# Substitutions in a minibinder against a hemerythrin-like protein

The target is a hemerythrin-like domain-containing protein from Pseudomonadota.

Target sequence: MANRTQWDPRLGVGNDTLDAQHRDLLAHCNALADCLAETGAEAGKTFRRLFEELMALSREHFAAEEALLAKAGYPDLEAYRHEREEFDYLAADIATTENFDKDELQTFLALWWTGHILGSAKTQRPFLAQPAG

Starting binder: MFFSIRKLIFFYFFYLRKARKYAKNEKERKEIYDELTSVMQSIVQLYLQGFLDNDDDDDDFFQ

A model of the two together, with the target as the first chain:
Amino acid sequence: MANRTQWDPRLGVGNDTLDAQHRDLLAHCNALADCLAETGAEAGKTFRRLFEELMALSREHFAAEEALLAKAGYPDLEAYRHEREEFDYLAADIATTENFDKDELQTFLALWWTGHILGSAKTQRPFLAQPAG
Amino acid sequence: MFFSIRKLIFFYFFYLRKARKYAKNEKERKEIYDELTSVMQSIVQLYLQGFLDNDDDDDDFFQ
Repeated sequence: MANRTQWDPRLGVGNDTLDAQHRDLLAHCNALADCLAETGAEAGKTFRRLFEELMALSREHFAAEEALLAKAGYPDLEAYRHEREEFDYLAADIATTENFDKDELQTFLALWWTGHILGSAKTQRPFLAQPAG
Repeated sequence: MFFSIRKLIFFYFFYLRKARKYAKNEKERKEIYDELTSVMQSIVQLYLQGFLDNDDDDDDFFQ
């Protein structure tokens, strides 16, 4: 079963760059879900391309978000780094399994990024938000 | 004890993958996956909806 999360402005952390990245990550997860509804070799190529784009965006996002958290003195920075490692491990573990399950990969990515964005909004917003004015 | 939803997602998939290795056949493996992922999807959706419904009114109890 494909999982989709619609962006909602209430999920924003108050940083234009990070919020744009969060939106784009969810959009990639949703596009992967669209690929699962299609069959054939072309759908498989599109799935692989979107997954590779998502992973590249995730690396860019983690670097940007960690830099801001470190600059702001976020107290749980080591836990943040561990979370990145957990994501990278599972994404790779699923994707490199022989005859990997695209439904499993899409479900993991969709749930994980939804959870990541929720966590950022709940606990990291004071450290990530751009100053007013 | 607080588990962040990200930790729940990680451990859920980590142990789901282990449990599937011990399934007795392909049908059982698929049934284990389908049932457990459906539950996890529902939990994440409840957390998301709870956050959106209470973002302006609540403190930090929903970590």

All structures and binding effects here are predictions, not measurements, and may be mistaken.

## Round 1

Changing Leu52 to Asn, in the binder's second helix, weakens predicted binding. Leucine rests against target Asp8, Arg10 and Leu11, with a backbone hydrogen bond to Arg10. Asparagine keeps only a contact with Arg10. Despite small gains elsewhere, a polar amide seems a poor cover for this patch, so Leu52 stays.

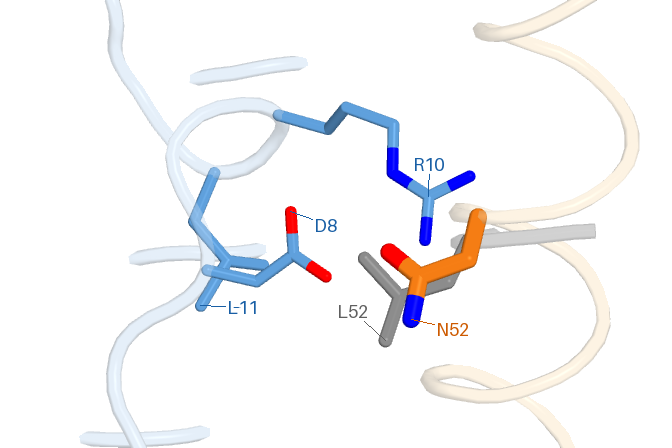
Leu52 to Asn beside target Asp8, Arg10 and Leu11, with the old side chain gray, the new one orange and target residues blue. In every panel, a dashed line is a polar contact in that particular model; the discussion ignores those that don't recur across predictions.

## Round 2

With Lys7 to His in the first helix, computed binding is essentially unchanged. The salt bridge to target Glu86 gives way to hydrogen bonds with Glu83 and Glu86, apparently an even trade. The parent sequence keeps lysine.

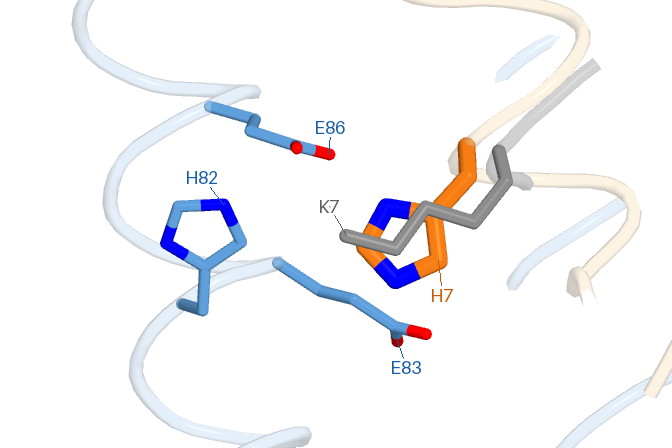
Lys7 to His near target His82, Glu83 and Glu86.

## Round 3

Three substitutions come together, Ile5 to Leu and Arg6 to Ala in the first helix and Lys30 to Arg in the second, and the modelled interface improves. Leu5 lies against target Gly115, as isoleucine did. Ala6 gives up arginine's salt bridge to target Glu83 and its contact with Gly115, but stays beside Glu83 and His116 and now meets Trp112, with a backbone hydrogen bond. Neither residue at position 30 touches the target steadily.

A small side chain at position 6 may let the helix sit closer, though no single substitution can be credited. All three enter the parent sequence.

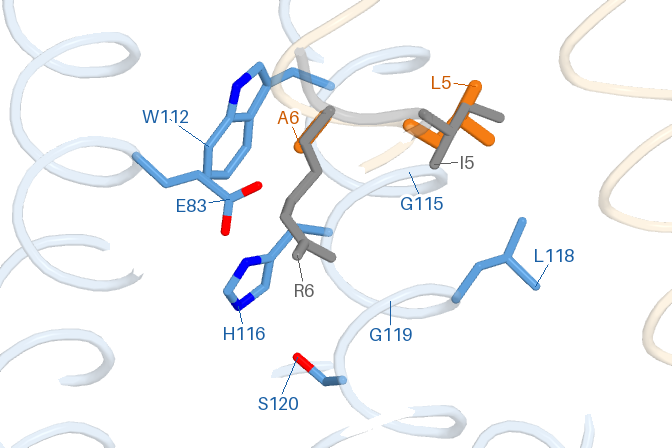
Arg6 to Ala and Ile5 to Leu near target Glu83, Trp112, Gly115 and His116.

## Round 4

Computed binding goes down with Phe51 to Leu, in the second helix. The ring spans target Leu11, Leu118, Ala121 and Lys122, whereas leucine reaches only Leu118. Being hydrophobic is probably not enough on so broad a surface, and Phe51 is retained.

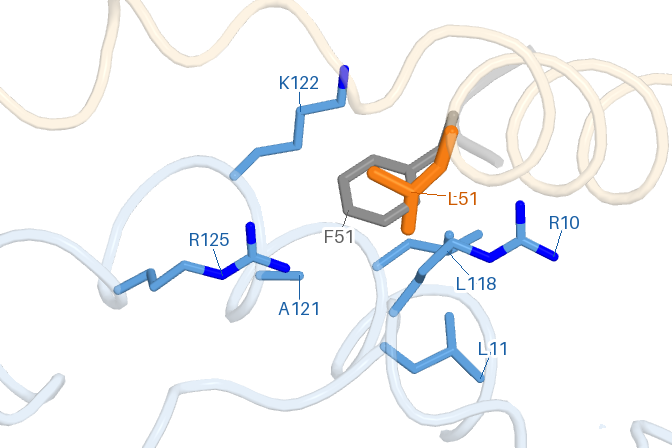
Phe51 to Leu among target Leu11, Leu118, Ala121 and Lys122.

## Round 5

Phe51 to Tyr, at the same site, leaves predicted binding about level. Tyrosine preserves the ring's contacts and adds a hydrogen bond to the backbone of target Arg10, while binder Asp55 loses its salt bridge to target Arg125. Alongside round 4, this suggests that the large ring is what matters. The parent sequence stands.

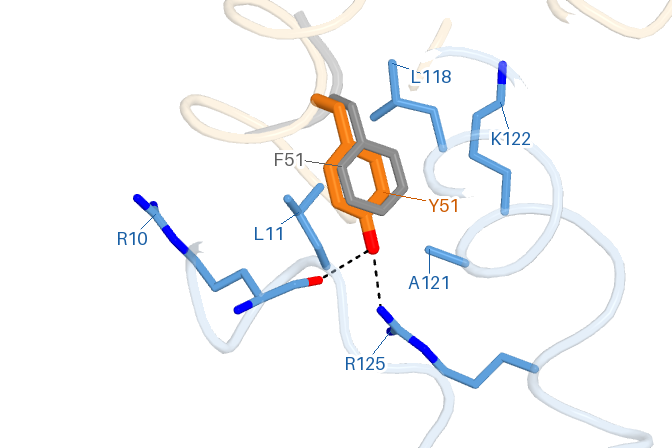
Phe51 to Tyr among target Arg10, Leu11, Leu118 and Arg125.

## Round 6

The modelled interface holds steady with Leu52 to Met, in the second helix. Methionine reproduces leucine's contacts with target Asp8, Arg10 and Leu11, including the backbone hydrogen bond. It likely supplies the nonpolar bulk that asparagine lacked, but with no gain it is not adopted.

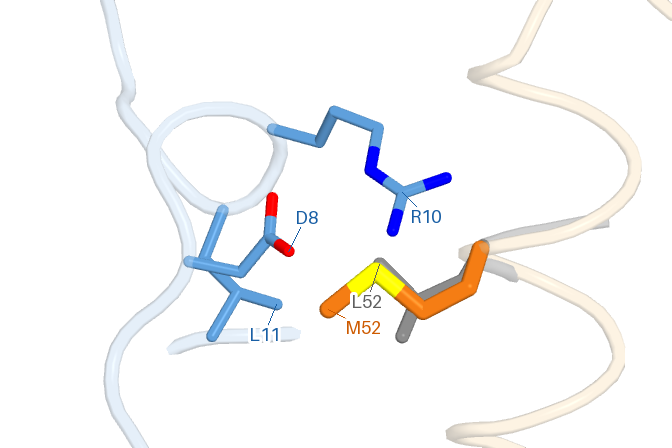
Leu52 to Met beside target Asp8, Arg10 and Leu11.

## Round 7

Leu5 to Met, in the first helix, makes little difference to computed binding. Both side chains cover target Gly115, which has no side chain and so may leave room for several nonpolar shapes. Leucine remains.

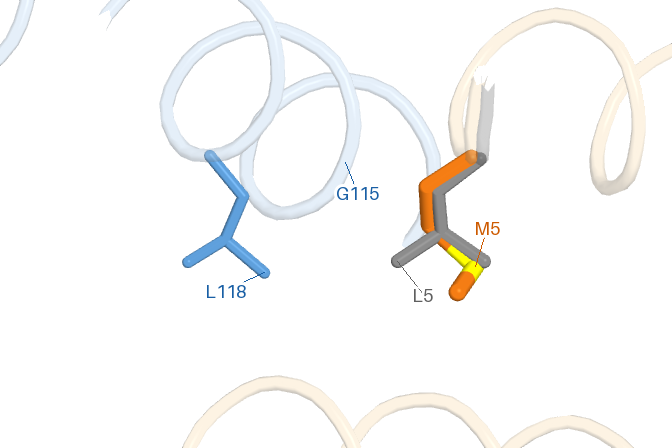
Leu5 to Met near target Gly115 and Leu118.

## Round 8

Phe13 to Ser and Arg17 to Val in the first helix, combined with Phe51 to Val in the second, give weaker predicted binding. The binder also adopts a different pose. Phe13 had lain across target Glu104, Thr107, Phe108 and Leu111, yet neither Ser13 nor Val51 finds a steady partner. Arg17 had formed salt bridges with target Asp93 and Glu104 and hydrogen bonds with Thr97 and the Asp93 backbone. Val17 meets only Leu90.

Losing two rings and a charged anchor plausibly unseats the binder, but their shares cannot be separated. None of these substitutions is kept.

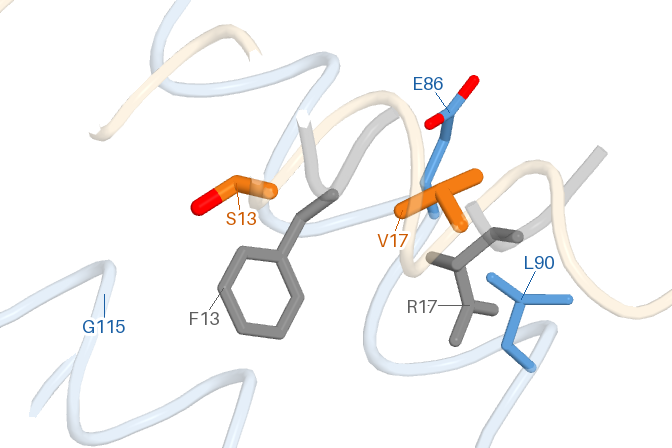
Arg17 to Val and Phe13 to Ser near target Glu86, Leu90 and Gly115, with the old binder laid onto the new pose.

## Round 9

Predicted binding hardly moves with Phe11 to Leu, in the first helix. Neither side chain engages the target steadily, which probably explains the tolerance, and minor contact shifts elsewhere bring no net benefit. Phe11 stays.

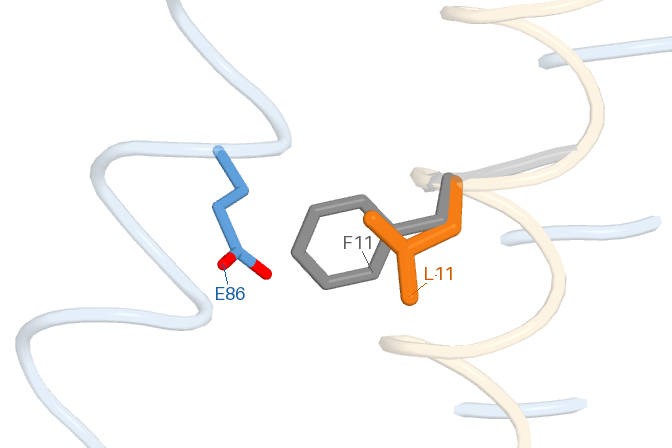
Phe11 to Leu, with target Glu86.

## Round 10

Shortening Ile9 to Val, also in the first helix, leaves the modelled interface comparable. Valine still nestles against target Phe108, Leu111 and Trp112, although binder Ala6 loses touch with target Glu83. Either branched side chain seems to suit this hydrophobic cluster, and the parent sequence keeps isoleucine.

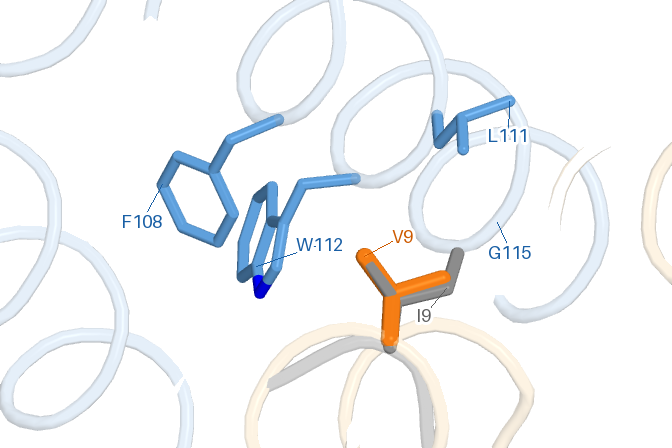
Ile9 to Val against target Phe108, Leu111 and Trp112.

## Round 11

Phe2 to Tyr, in the binder's N-terminal loop, has no clear effect on computed binding. Tyrosine reaches target Lys122 and Thr123 where phenylalanine had no steady partner, while binder Ala6 again slips from target Glu83. Contacts from a loop at the chain's end may be worth little, and the substitution is dropped.

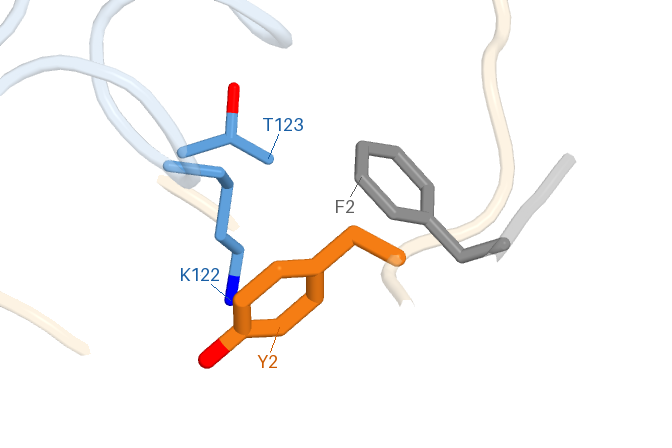
Phe2 to Tyr near target Lys122 and Thr123.

## Round 12

Predicted binding is stronger with Phe14 to Gln, in the first helix. The ring leaned on target Tyr89, and glutamine instead touches Leu90. Elsewhere, binder Arg20 gains a salt bridge to target Asp101, and binder Tyr33 gains a contact with target Asp103 and a hydrogen bond to Thr107. The slimmer side chain may help by letting the binder settle differently. Gln14 joins the parent sequence.

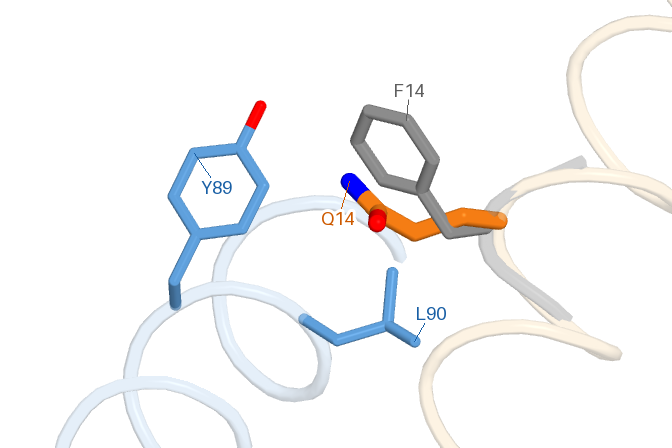
Phe14 to Gln beside target Tyr89 and Leu90.

## Round 13

The modelled interface deteriorates with Leu5 to Gly, in the first helix. Glycine only grazes target Gly115, which leucine covered. Farther along, binder Gln14 parts from target Leu90, and binder Arg17 no longer lies against target Glu104. Lost nonpolar bulk and glycine's tendency to loosen helices could both contribute, so Leu5 is retained.

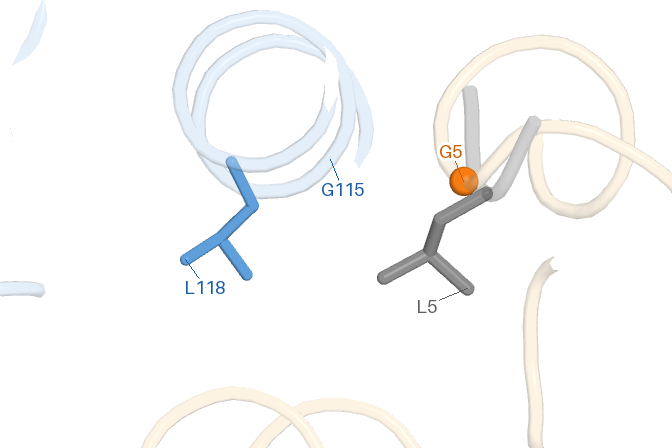
Leu5 to Gly near target Gly115 and Leu118.

## Round 14

Phe61 to His, near the end of the second helix, leaves computed binding where it was. Neither ring makes a lasting target contact, so little effect is to be expected. The parent sequence is unchanged.

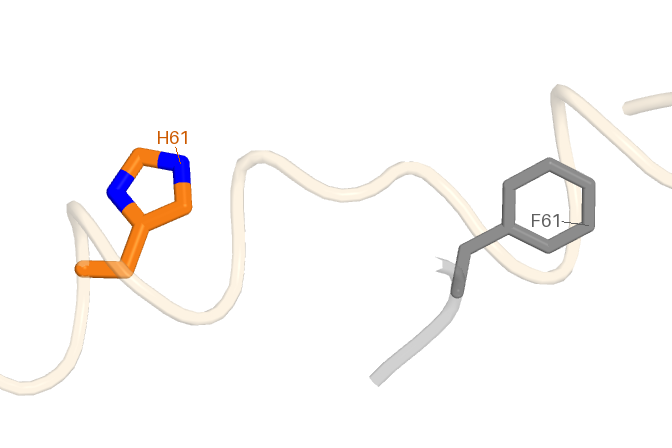
Phe61 to His, with the old binder laid onto the new pose and no target residue close enough to draw.

## Round 15

With Tyr33 to Phe, in the second helix, computed binding goes up. Tyrosine sat against target Asp103 and Glu104 and hydrogen-bonded to Thr107 and the Asp103 backbone. Phenylalanine loses those bonds but fits against all three residues. Perhaps the hydroxyl's bonds did not repay the cost of removing it from water, though the contacts alone cannot settle this. Phe33 is carried forward.

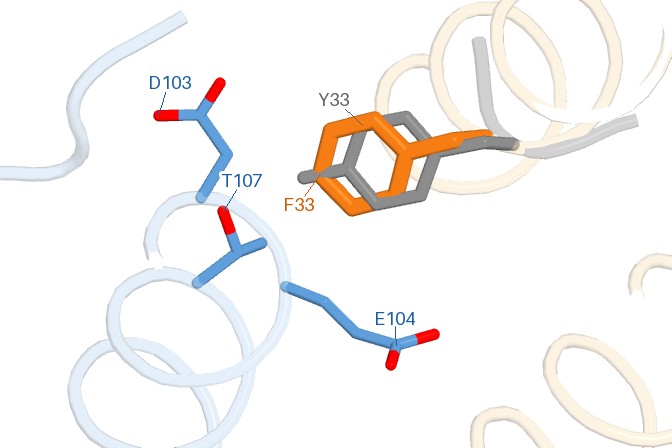
Tyr33 to Phe against target Asp103, Glu104 and Thr107.

## Round 16

Lys7 to Gly, in the first helix, yields much the same predicted binding. The salt bridge to target Glu86 disappears, as does binder Ser4's hydrogen bond to target Glu83. With histidine also tolerated here, the bridge appears dispensable, although Lys7 stays.

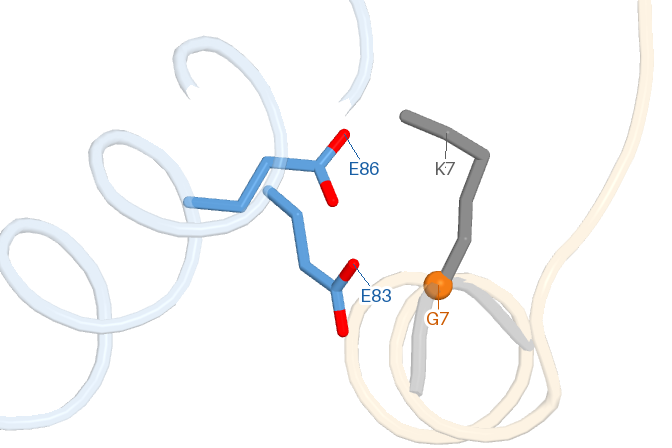
Lys7 to Gly near target Glu83 and Glu86.

## Round 17

The modelled interface is neither better nor worse for Gln41 to Ala, in the second helix. Glutamine hydrogen-bonds to target Asn3 and touches Leu111, while alanine scarcely reaches either. Binder Asp55 also loses contact with target Arg10. These interactions seem to contribute little, and the substitution is not taken up.

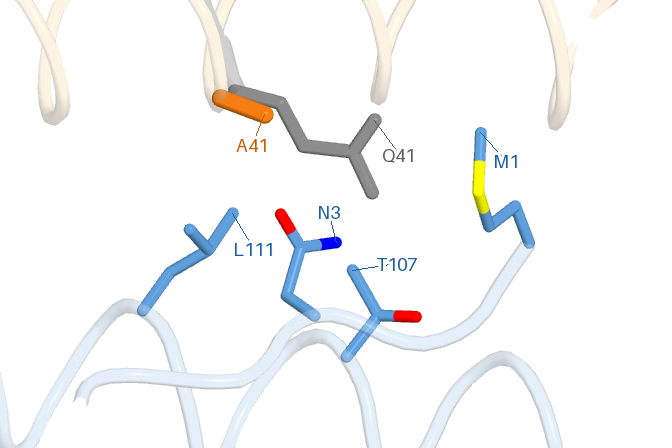
Gln41 to Ala near target Met1, Asn3, Thr107 and Leu111.

## What the predictions favor for this target

The best design is the parent sequence from round 15, carrying Ile5 to Leu, Arg6 to Ala, Phe14 to Gln, Lys30 to Arg and Tyr33 to Phe. Its predicted binding is far stronger than the starting binder's, and its interface is modelled with confidence.

Final binder: MFFSLAKLIFFYFQYLRKARKYAKNEKERREIFDELTSVMQSIVQLYLQGFLDNDDDDDDFFQ

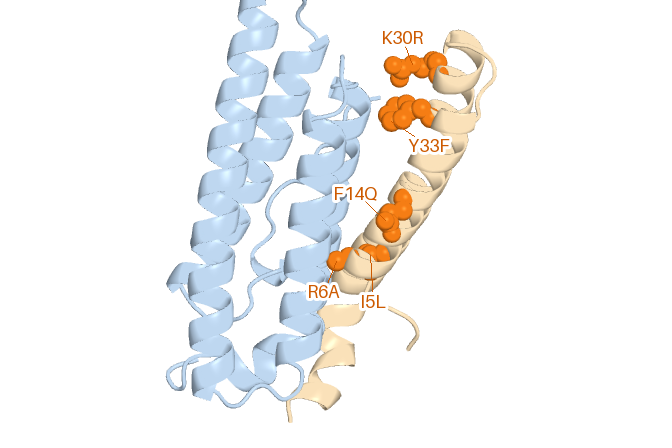
The final complex, with the target pale blue, the binder pale orange and side chains that differ from the start as orange spheres.

The predictions favor nonpolar cover along the target's helical face. Binder position 5 takes Leu or Met over target Gly115, and position 9 takes Ile or Val against target Phe108, Leu111 and Trp112. Binder Phe13 shares that patch, flanked by Met40, Val44 and Leu48, which were never varied. Binder position 51 favors an aromatic ring over target Leu11, Leu118 and Ala121, and position 52 favors Leu or Met beside target Arg10 and Leu11.

The target's acidic stretch of Asp93, Asp101, Asp103 and Glu104 is met by binder Arg17, Arg20 and, in the final model, Arg30, though none was tested alone. Nearby, binder position 33 favors Phe over Tyr, and position 14 favors Gln over Phe. Ala fits at position 6, with the caveat that it arrived with other substitutions.

Binder positions 2, 7, 11, 41 and 61 tolerate the changes tried, and extra hydrogen bonds do not reliably help. The predictions argue against Gly at position 5, Leu at 51, Asn at 52, and removing the large side chains at 13, 17 and 51 together.